Designing a nanobody against the ribonuclease P protein component

The target is the ribonuclease P protein component from Deferribacter.

Target sequence: MKFTFKKYERIRKKKEFEHVFSSGRWLNSKYVDICYAFGQSRKAGFIVSKKISKKAVIRNKVKRKLREIYRLNKHSLPDNLQLIIVAKKGVDKLKYSDLENEIKTLFNYISDKID

Starting nanobody, numbered sequentially rather than by an antibody scheme: QVQLQESGGGLVQAGGSLRLSCAASGSISSLGTRTWYRQAPGKQREWVATMLSDGLTFYASSVEGRFTLSRDNAKNTVYLQMNSLKPEDTAVYYCNLWEPPREYWGQGTQVTVSS

Backbone model:
């Protein structure tokens, strides 16, 4: 079982985000929202808007945390699940462990809902 | 228990504007995630725009710059302002609400853009 997060696993292009939004289901949480859909392969994307911080260095730090949490926990999800994690206000001040616990709870919920 | 009511559709000439409303009634714990979809005859449902519970918005590239989401929390209503309308915007527009674990749909409102 590999915990890498390679280029082909990343959602990067606007059309790729639109594809997930078009067919996805939403989960709402305190510091993140997740949109998820089934596809041909495991993929993830991360959105940290300027509403979180106008400073790019802060937004990039939040993105790195989200990627790391996804990379380490992705195998709790089906291998054909594609998801987008959207950061919410306050996430930039949250401890890594608290953010990880919130996301793991959402991943467990998704796994439980899958037939 | 939760009901969604779309309104504001109609016939408009190309270049014109319409504002759609999606009012939610009944017991909801938050505004949830509100999404507009549209479906033209003989075509698949197309994602248009999403507003997250914290007010973040995302738009399909076909409408970005022309359509704007807004909300009135007191009325439990999300608005889709549609400017610079084109004949290809002709469709039935559906409002969707995700408030996990439940998903709700409105009945749709027709938008027709004449050339």
């Amino acid at each position: 079982m590999k915990f890498t997060f390679k280029k082909y696993e990343r959602i990067r292009k606007k059309k790729e985000f639109e594809h997930v939004f078009s067919s996805g289901r939403w989960l709402n949480s305190k510091y993140v929202d997740i949109c998820y859909a089934f596809g041909q392969s495991r993929k993830a994307g991360f959105i940290v808007s300027k509403k979180i911080s106008k400073k790019a260095v802060i937004r990039n730090k939040v993105k790195r945390k989200l990627r790391e949490i996804y990379r380490l926990n992705k195998h709790s999800l089906p291998d054909n699940l594609q998801l987008i994690i959207v950061a919410k206000k306050g996430v930039d001040k949250l401890k890594y462990s608290d953010l990880e616990n919130e996301i793991k709870t959402l991943f467990n919920y998704i796994s439980d809902k899958i037939d | 228990q939760v009901q969604l009511q779309e309104s504001g559709g109609g016939l408009v000439q190309a270049g014109g504007s319409l504002r759609l409303s999606c009012a939610a009634s009944g017991s909801i714990s938050s505004l949830g995630t509100r999404t507009w979809y549209r479906q033209a005859p003989g075509k698949q449902r197309e994602w248009v725009a999403t507003m997250l519970s914290d007010g973040l918005t995302f738009y399909a590239s076909s409408v970005e710059g022309r359509f704007t989401l807004s909300r009135d929390n007191a009325k439990n209503t999300v608005y889709l302002q549609m400017n610079s309308l084109k004949p290809e915007d002709t469709a039935v527009y559906y409002c969707n609400l995700w408030e996990p674990p439940r998903e709700y749909w409105g009945q749709g409102t027709q938008v027709t853009v004449s050339s």

All structures and outcomes here are computed predictions of how good the interface is, and none has been checked by experiment.

1. What does P101D do in the binder's CDR3, where the proline only grazes the target's Y109 and K113? The swap is predicted to stabilize the complex, and this design becomes the reference, the best so far on which the next trial builds. The aspartate rests against Y109, hydrogen-bonds to it and forms a salt bridge with K113. The gain may come from these contacts, from freeing the loop of a rigid proline, or both.

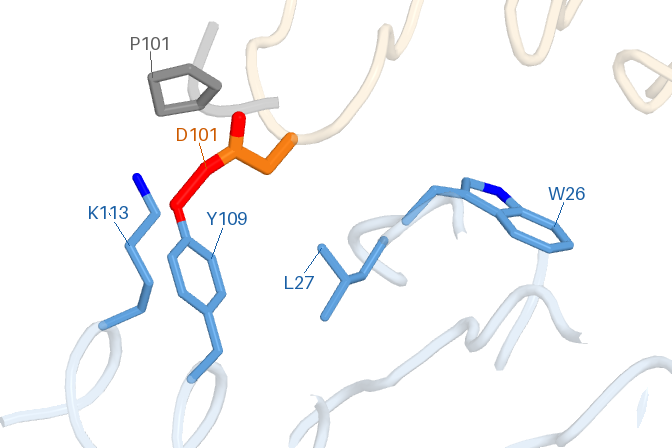
P101D is shown near target W26, L27, Y109 and K113, with the old side chain gray, the new one orange and target residues blue. Throughout, dashed lines are the polar contacts of just the one model drawn; the discussion ignores those that don't recur across predictions.

2. Binder T33 in CDR1 lies against target W26 and hydrogen-bonds to N28, while binder S53 in CDR2 hydrogen-bonds to target K88. What follows from T33L with S53D? The pair is predicted to destabilize the complex greatly and is dropped. No reliable bound structure emerges. Leucine cannot supply threonine's side-chain hydrogen bond, which may matter, but the effects of the swaps cannot be separated.

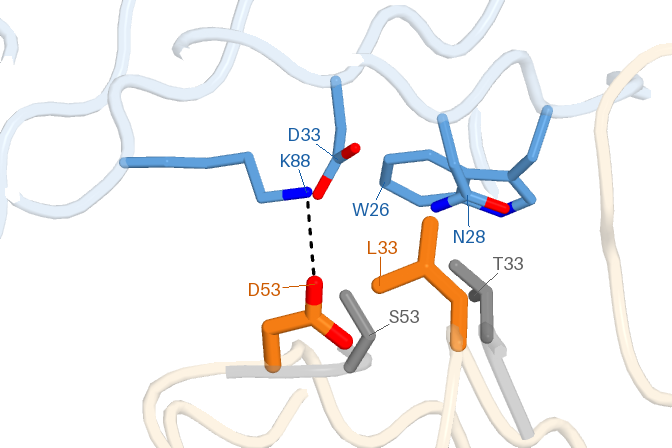
T33L and S53D are shown with target W26, N28, D33 and K88.

3. How about W98Q in CDR3, replacing a tryptophan that leans on target R25 and W26? This is predicted to stabilize the complex, so Q98 joins the reference. Glutamine still touches R25 and hydrogen-bonds to the W26 backbone. Binder E103 gains a salt bridge with R25, and binder P100 trades a backbone hydrogen bond to target N28 for one to Y109, though binder S53 loses its bond to target K88. A slimmer, polar side chain probably suits the exposed backbone of this target strand.

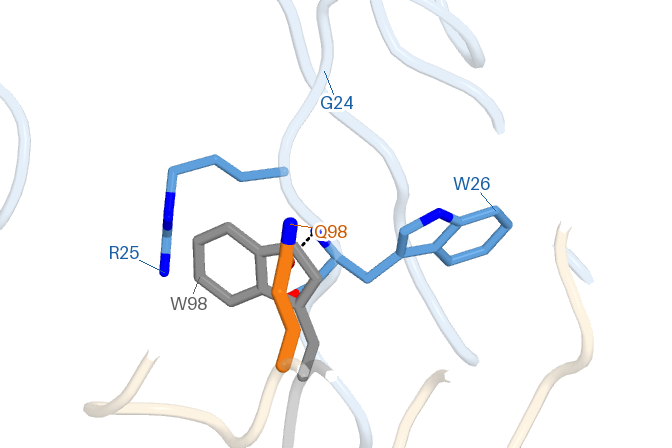
W98Q is shown with target G24, R25 and W26.

4. Binder D54 in CDR2 sits near another negative charge, the target's D33. What comes of D54S? Predicted stability is essentially unchanged, and the reference keeps D54. Serine makes no lasting contact with the target, which suggests that removing the charge is worth little by itself here.

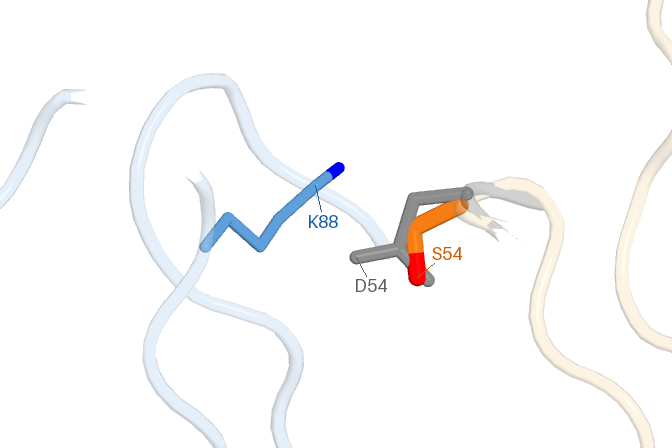
D54S is shown with target K88.

5. What happens with L52F, at a CDR2 leucine nestled against target W26 and V86? The swap is predicted to destabilize the complex severely, and leucine stays. The model finds no dependable placement for the binder, so there are no new contacts to inspect. A rigid aromatic ring may fit poorly in the space leucine occupies.

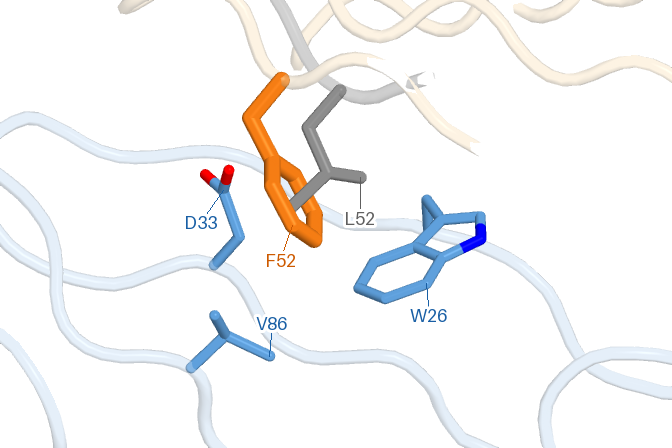
L52F is shown with target W26, D33 and V86.

6. Binder F58 in CDR2 covers a hydrophobic patch made of target F21, W26, I47 and V86. How does F58I fare? It is predicted to destabilize the complex and is set aside. Isoleucine keeps F21 and W26 but no longer reaches I47 or V86. The shorter, branched side chain probably leaves the patch underfilled, and new contacts from binder residues 52 to 54 do not compensate.

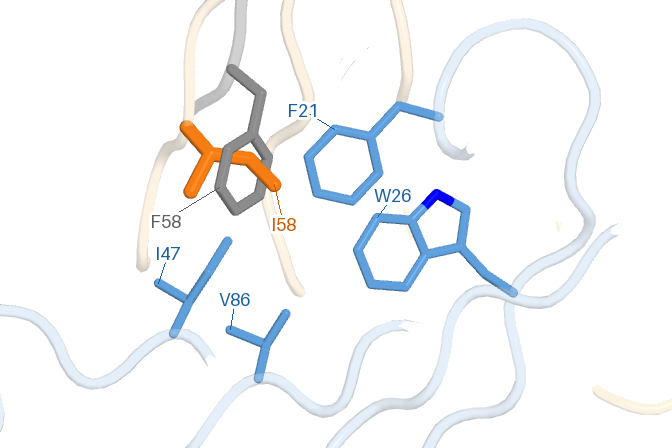
F58I is shown with target F21, W26, I47 and V86.

7. What if F58M, on that same patch, comes with Q98P, where glutamine touches target R25 and bonds to the W26 backbone? Together they are predicted to destabilize the complex strongly, and neither is kept. Methionine reaches only target F21 and W26. Proline rests on W26 and makes a backbone hydrogen bond to target N28, but gives up glutamine's contacts. Poorer coverage of the patch or a constrained CDR3 could each be responsible.

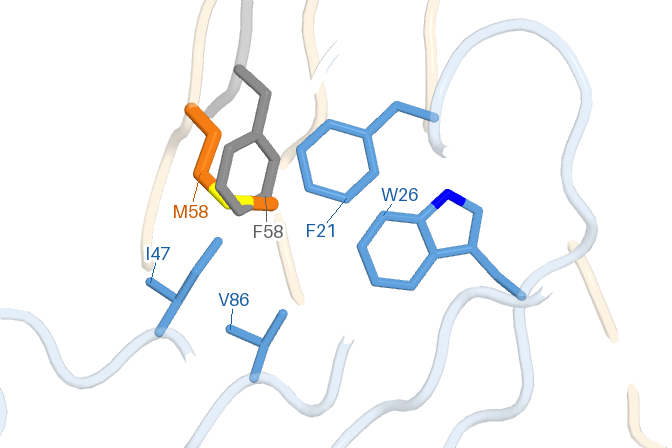
F58M is shown with target F21, W26, I47 and V86.

8. With binder D54 still near the like charge of target D33, what does D54V bring? Valine is predicted to destabilize the complex by a wide margin, so the reference stands. It touches target K88 and makes a backbone hydrogen bond to K51, while binder E64 ends up near the negative target E18. Since serine removes the same charge without harm, the cost may lie in valine's branched, nonpolar shape shifting how the binder sits.

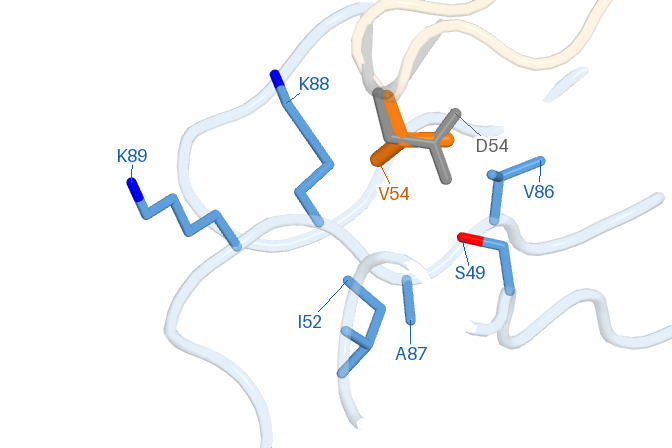
D54V is shown with the old binder laid onto the new pose, among target S49, I52, V86, A87, K88 and K89.

9. Binder G55 in CDR2 only brushes the target's K51. What is the effect of G55E? The complex is predicted to be about as stable as before, and glycine is retained. Glutamate also just brushes K51 and forms no salt bridge, while binder L52 picks up contact with target D33. Opposite charges apparently gain little from merely being neighbours.

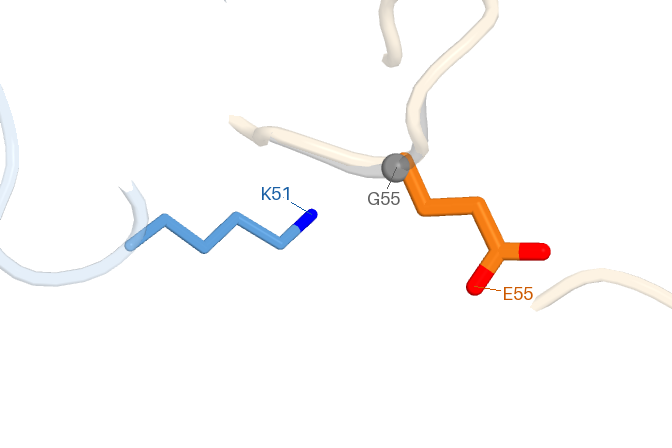
G55E is shown with target K51.

10. What should we expect of G32W in CDR1, where glycine has no persistent contact with the target? Tryptophan is predicted to stabilize the complex and is carried forward. It only skims target N28, but the adjacent binder L31 now settles against target S29. The benefit may therefore be indirect, with a bulky residue in place of a flexible glycine shaping the loop.

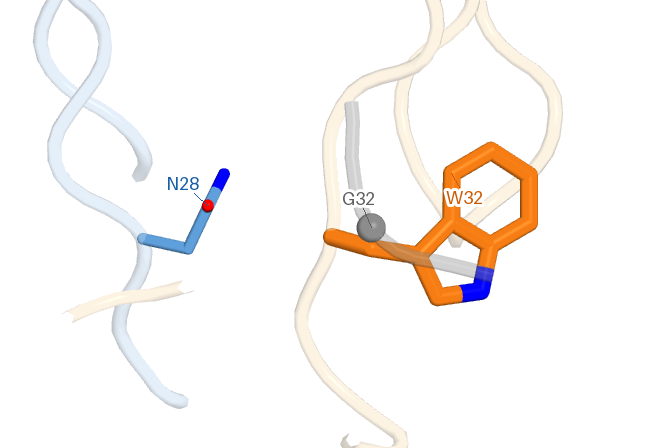
G32W is shown with target N28.

11. Binder Y59 in CDR2 makes only glancing contact with target K14. Where does Y59L lead? It leaves predicted stability about level, and the reference keeps tyrosine. Leucine's backbone hydrogen-bonds to K14, a reminder that an added bond in a model need not bring a net gain.

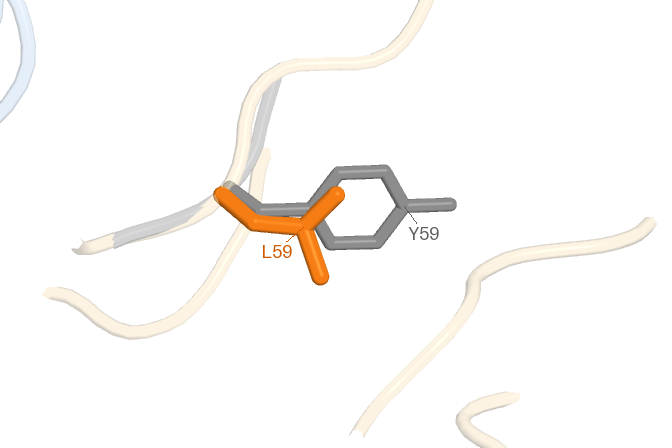
Y59L is shown with no target residue close enough to draw.

12. Binder D54 now lightly touches target K51, A87 and K88, and binder E103 in CDR3 has its salt bridge with target R25. What if both acids become amides, through D54N and E103Q? The combination is predicted to destabilize the complex sharply and is discarded. N54 stays at the fringe of K51 and K88, Q103 scarcely meets R25, and binder G55 gains a backbone hydrogen bond to K51. The lost salt bridge is a plausible cause, though neither swap is tested alone.

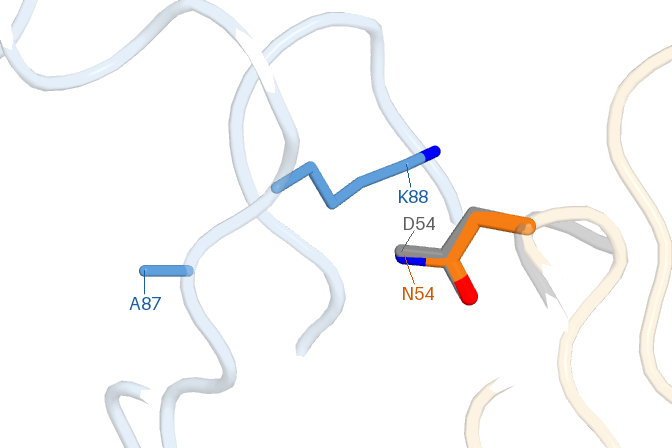
D54N is shown with target A87 and K88.

13. How do L52Y and Y59N fare together, given that the leucine sits against target W26, D33 and V86 and the old tyrosine hardly reaches target K14? They are predicted to destabilize the complex heavily, leaving the reference as it is. No trustworthy binding arrangement is found. The earlier L52F result casts suspicion on a ring at position 52, but N59 may contribute too.

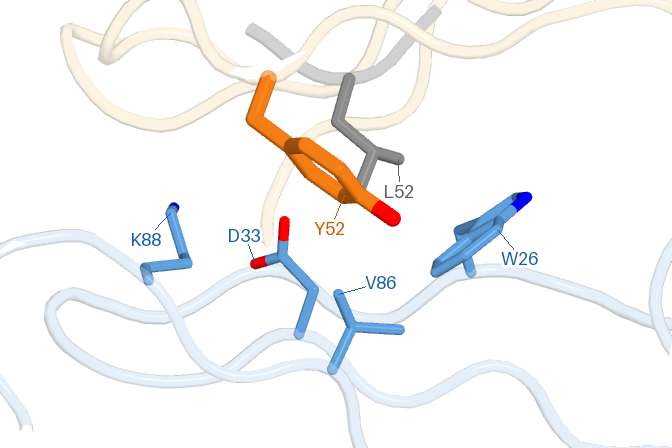
L52Y is shown with target W26, D33, V86 and K88.

14. What does L52F alone do now that the reference carries W32, with the leucine contacting target W26, D33 and V86? Once more it is predicted to destabilize the complex severely, and it is not adopted. This time there is a structure to read: phenylalanine touches the same target residues, but binder F58 loses contact with W26. The larger ring may crowd its neighbour on their shared patch, a cost that small gains at binder G55 and S61 do not repay.

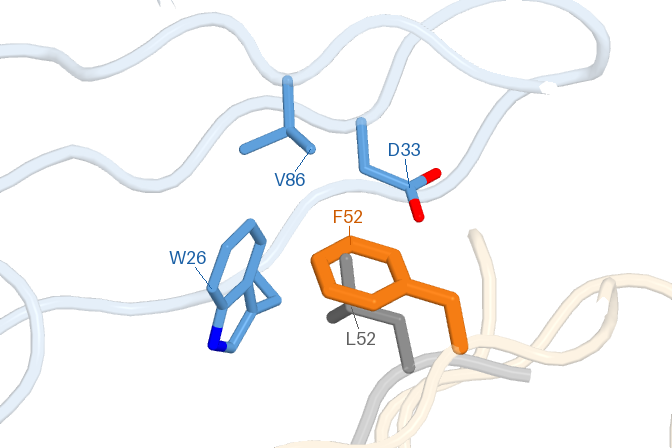
L52F is shown beside target W26, D33 and V86.

15. Binder L56 in CDR2 lies along target S49 and K51. What about L56Y? The swap is predicted to destabilize the complex, so leucine remains. Tyrosine keeps S49, leaves K51 and reaches target I47 and V86. Binder F58 already covers those residues, so the ring may add little there, although the contacts do not fully explain the loss.

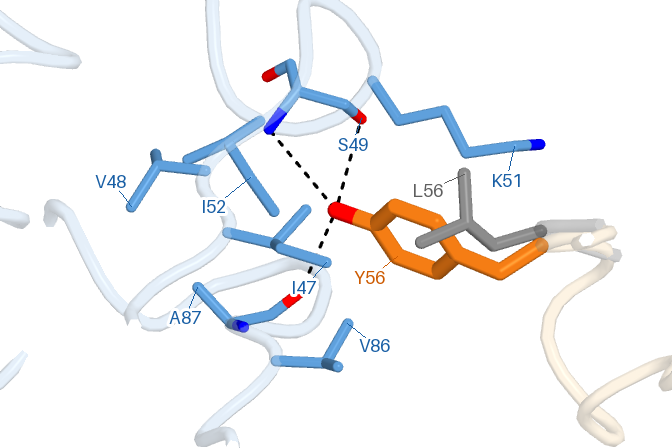
L56Y is shown with target residues including I47, S49, K51 and V86.

16. What results from F58V, where the phenyl ring spans target F21, W26, I47 and V86? Valine is predicted to destabilize the complex greatly and is rejected. It touches only F21, and the hydrogen bonds from binder T33 to target N28 and from binder D101 to target Y109 disappear. Together with the isoleucine and methionine variants, this suggests that the patch needs the breadth of the ring.

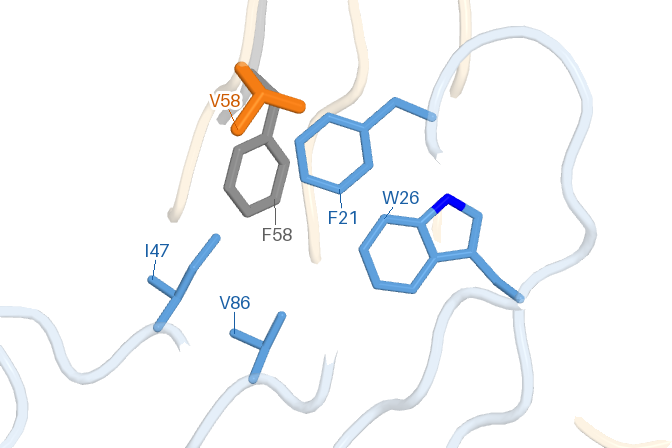
F58V is shown with target F21, W26, I47 and V86.

17. Binder D54 grazes target K51, A87 and K88, while binder D101 hydrogen-bonds to target Y109. What do D54S and D101G do together? They are predicted to stabilize the complex, and both enter the reference. S54 makes a backbone hydrogen bond to K51, while G101 has no sustained target contact. D54S alone was neutral on an earlier reference, so neither swap can take the credit. Since aspartate and glycine both appear in improved designs, freedom from proline may matter more at 101 than any particular contact.

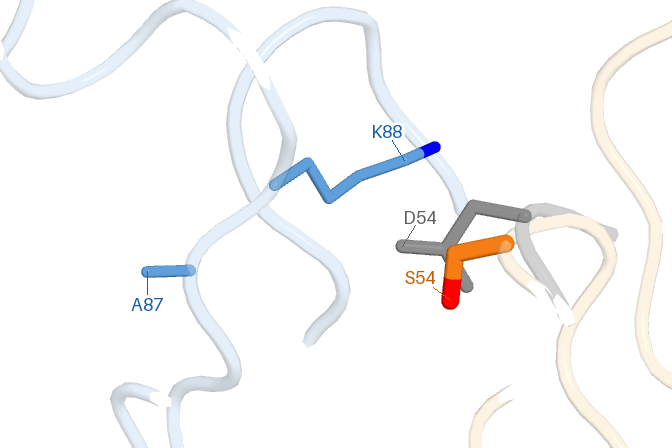
D54S is shown with target A87 and K88.

The best design overall carries G32W, D54S, W98Q and P101G, the last by way of aspartate. Relative to the start, these swaps are predicted to stabilize the complex greatly, and the interface is modelled with confidence.

Final sequence: QVQLQESGGGLVQAGGSLRLSCAASGSISSLWTRTWYRQAPGKQREWVATMLSSGLTFYASSVEGRFTLSRDNAKNTVYLQMNSLKPEDTAVYYCNLQEPGREYWGQGTQVTVSS

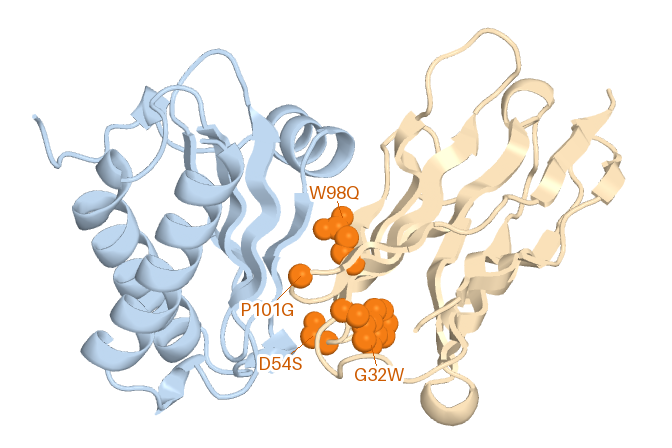
The whole final complex is shown with the target pale blue, the binder pale orange and the side chains that differ from the start as orange spheres.

So what does this target want from a binder? The predictions favor a closely fitted hydrophobic centre: phenylalanine at binder 58 against target F21, W26 and I47, and leucine at binder 52 against target W26, D33 and V86. Binder T33 and T50 also flank W26, with T33 hydrogen-bonding to target N28. In the framework, binder W47 rests on target E18, F21 and S22, binder S61 bonds to E18, and binder E64 pairs with target K14, though no trial varies these framework residues or T50.

Around that centre, the predictions favor well-placed polar groups: glutamine at binder 98 for the backbone of target W26, probably glutamate at 103 for target R25, and small residues at 54 and 55 whose backbones meet target K51. They also favor tryptophan at 32 and a residue more flexible than proline at 101, perhaps for their effects on loop shape.

They disfavor aromatic rings at binder 52, smaller aliphatic side chains at 58, valine at 54 and tyrosine at 56. Leucine at 33, proline at 98 and glutamine at 103 also call for caution, although each appears only alongside another swap.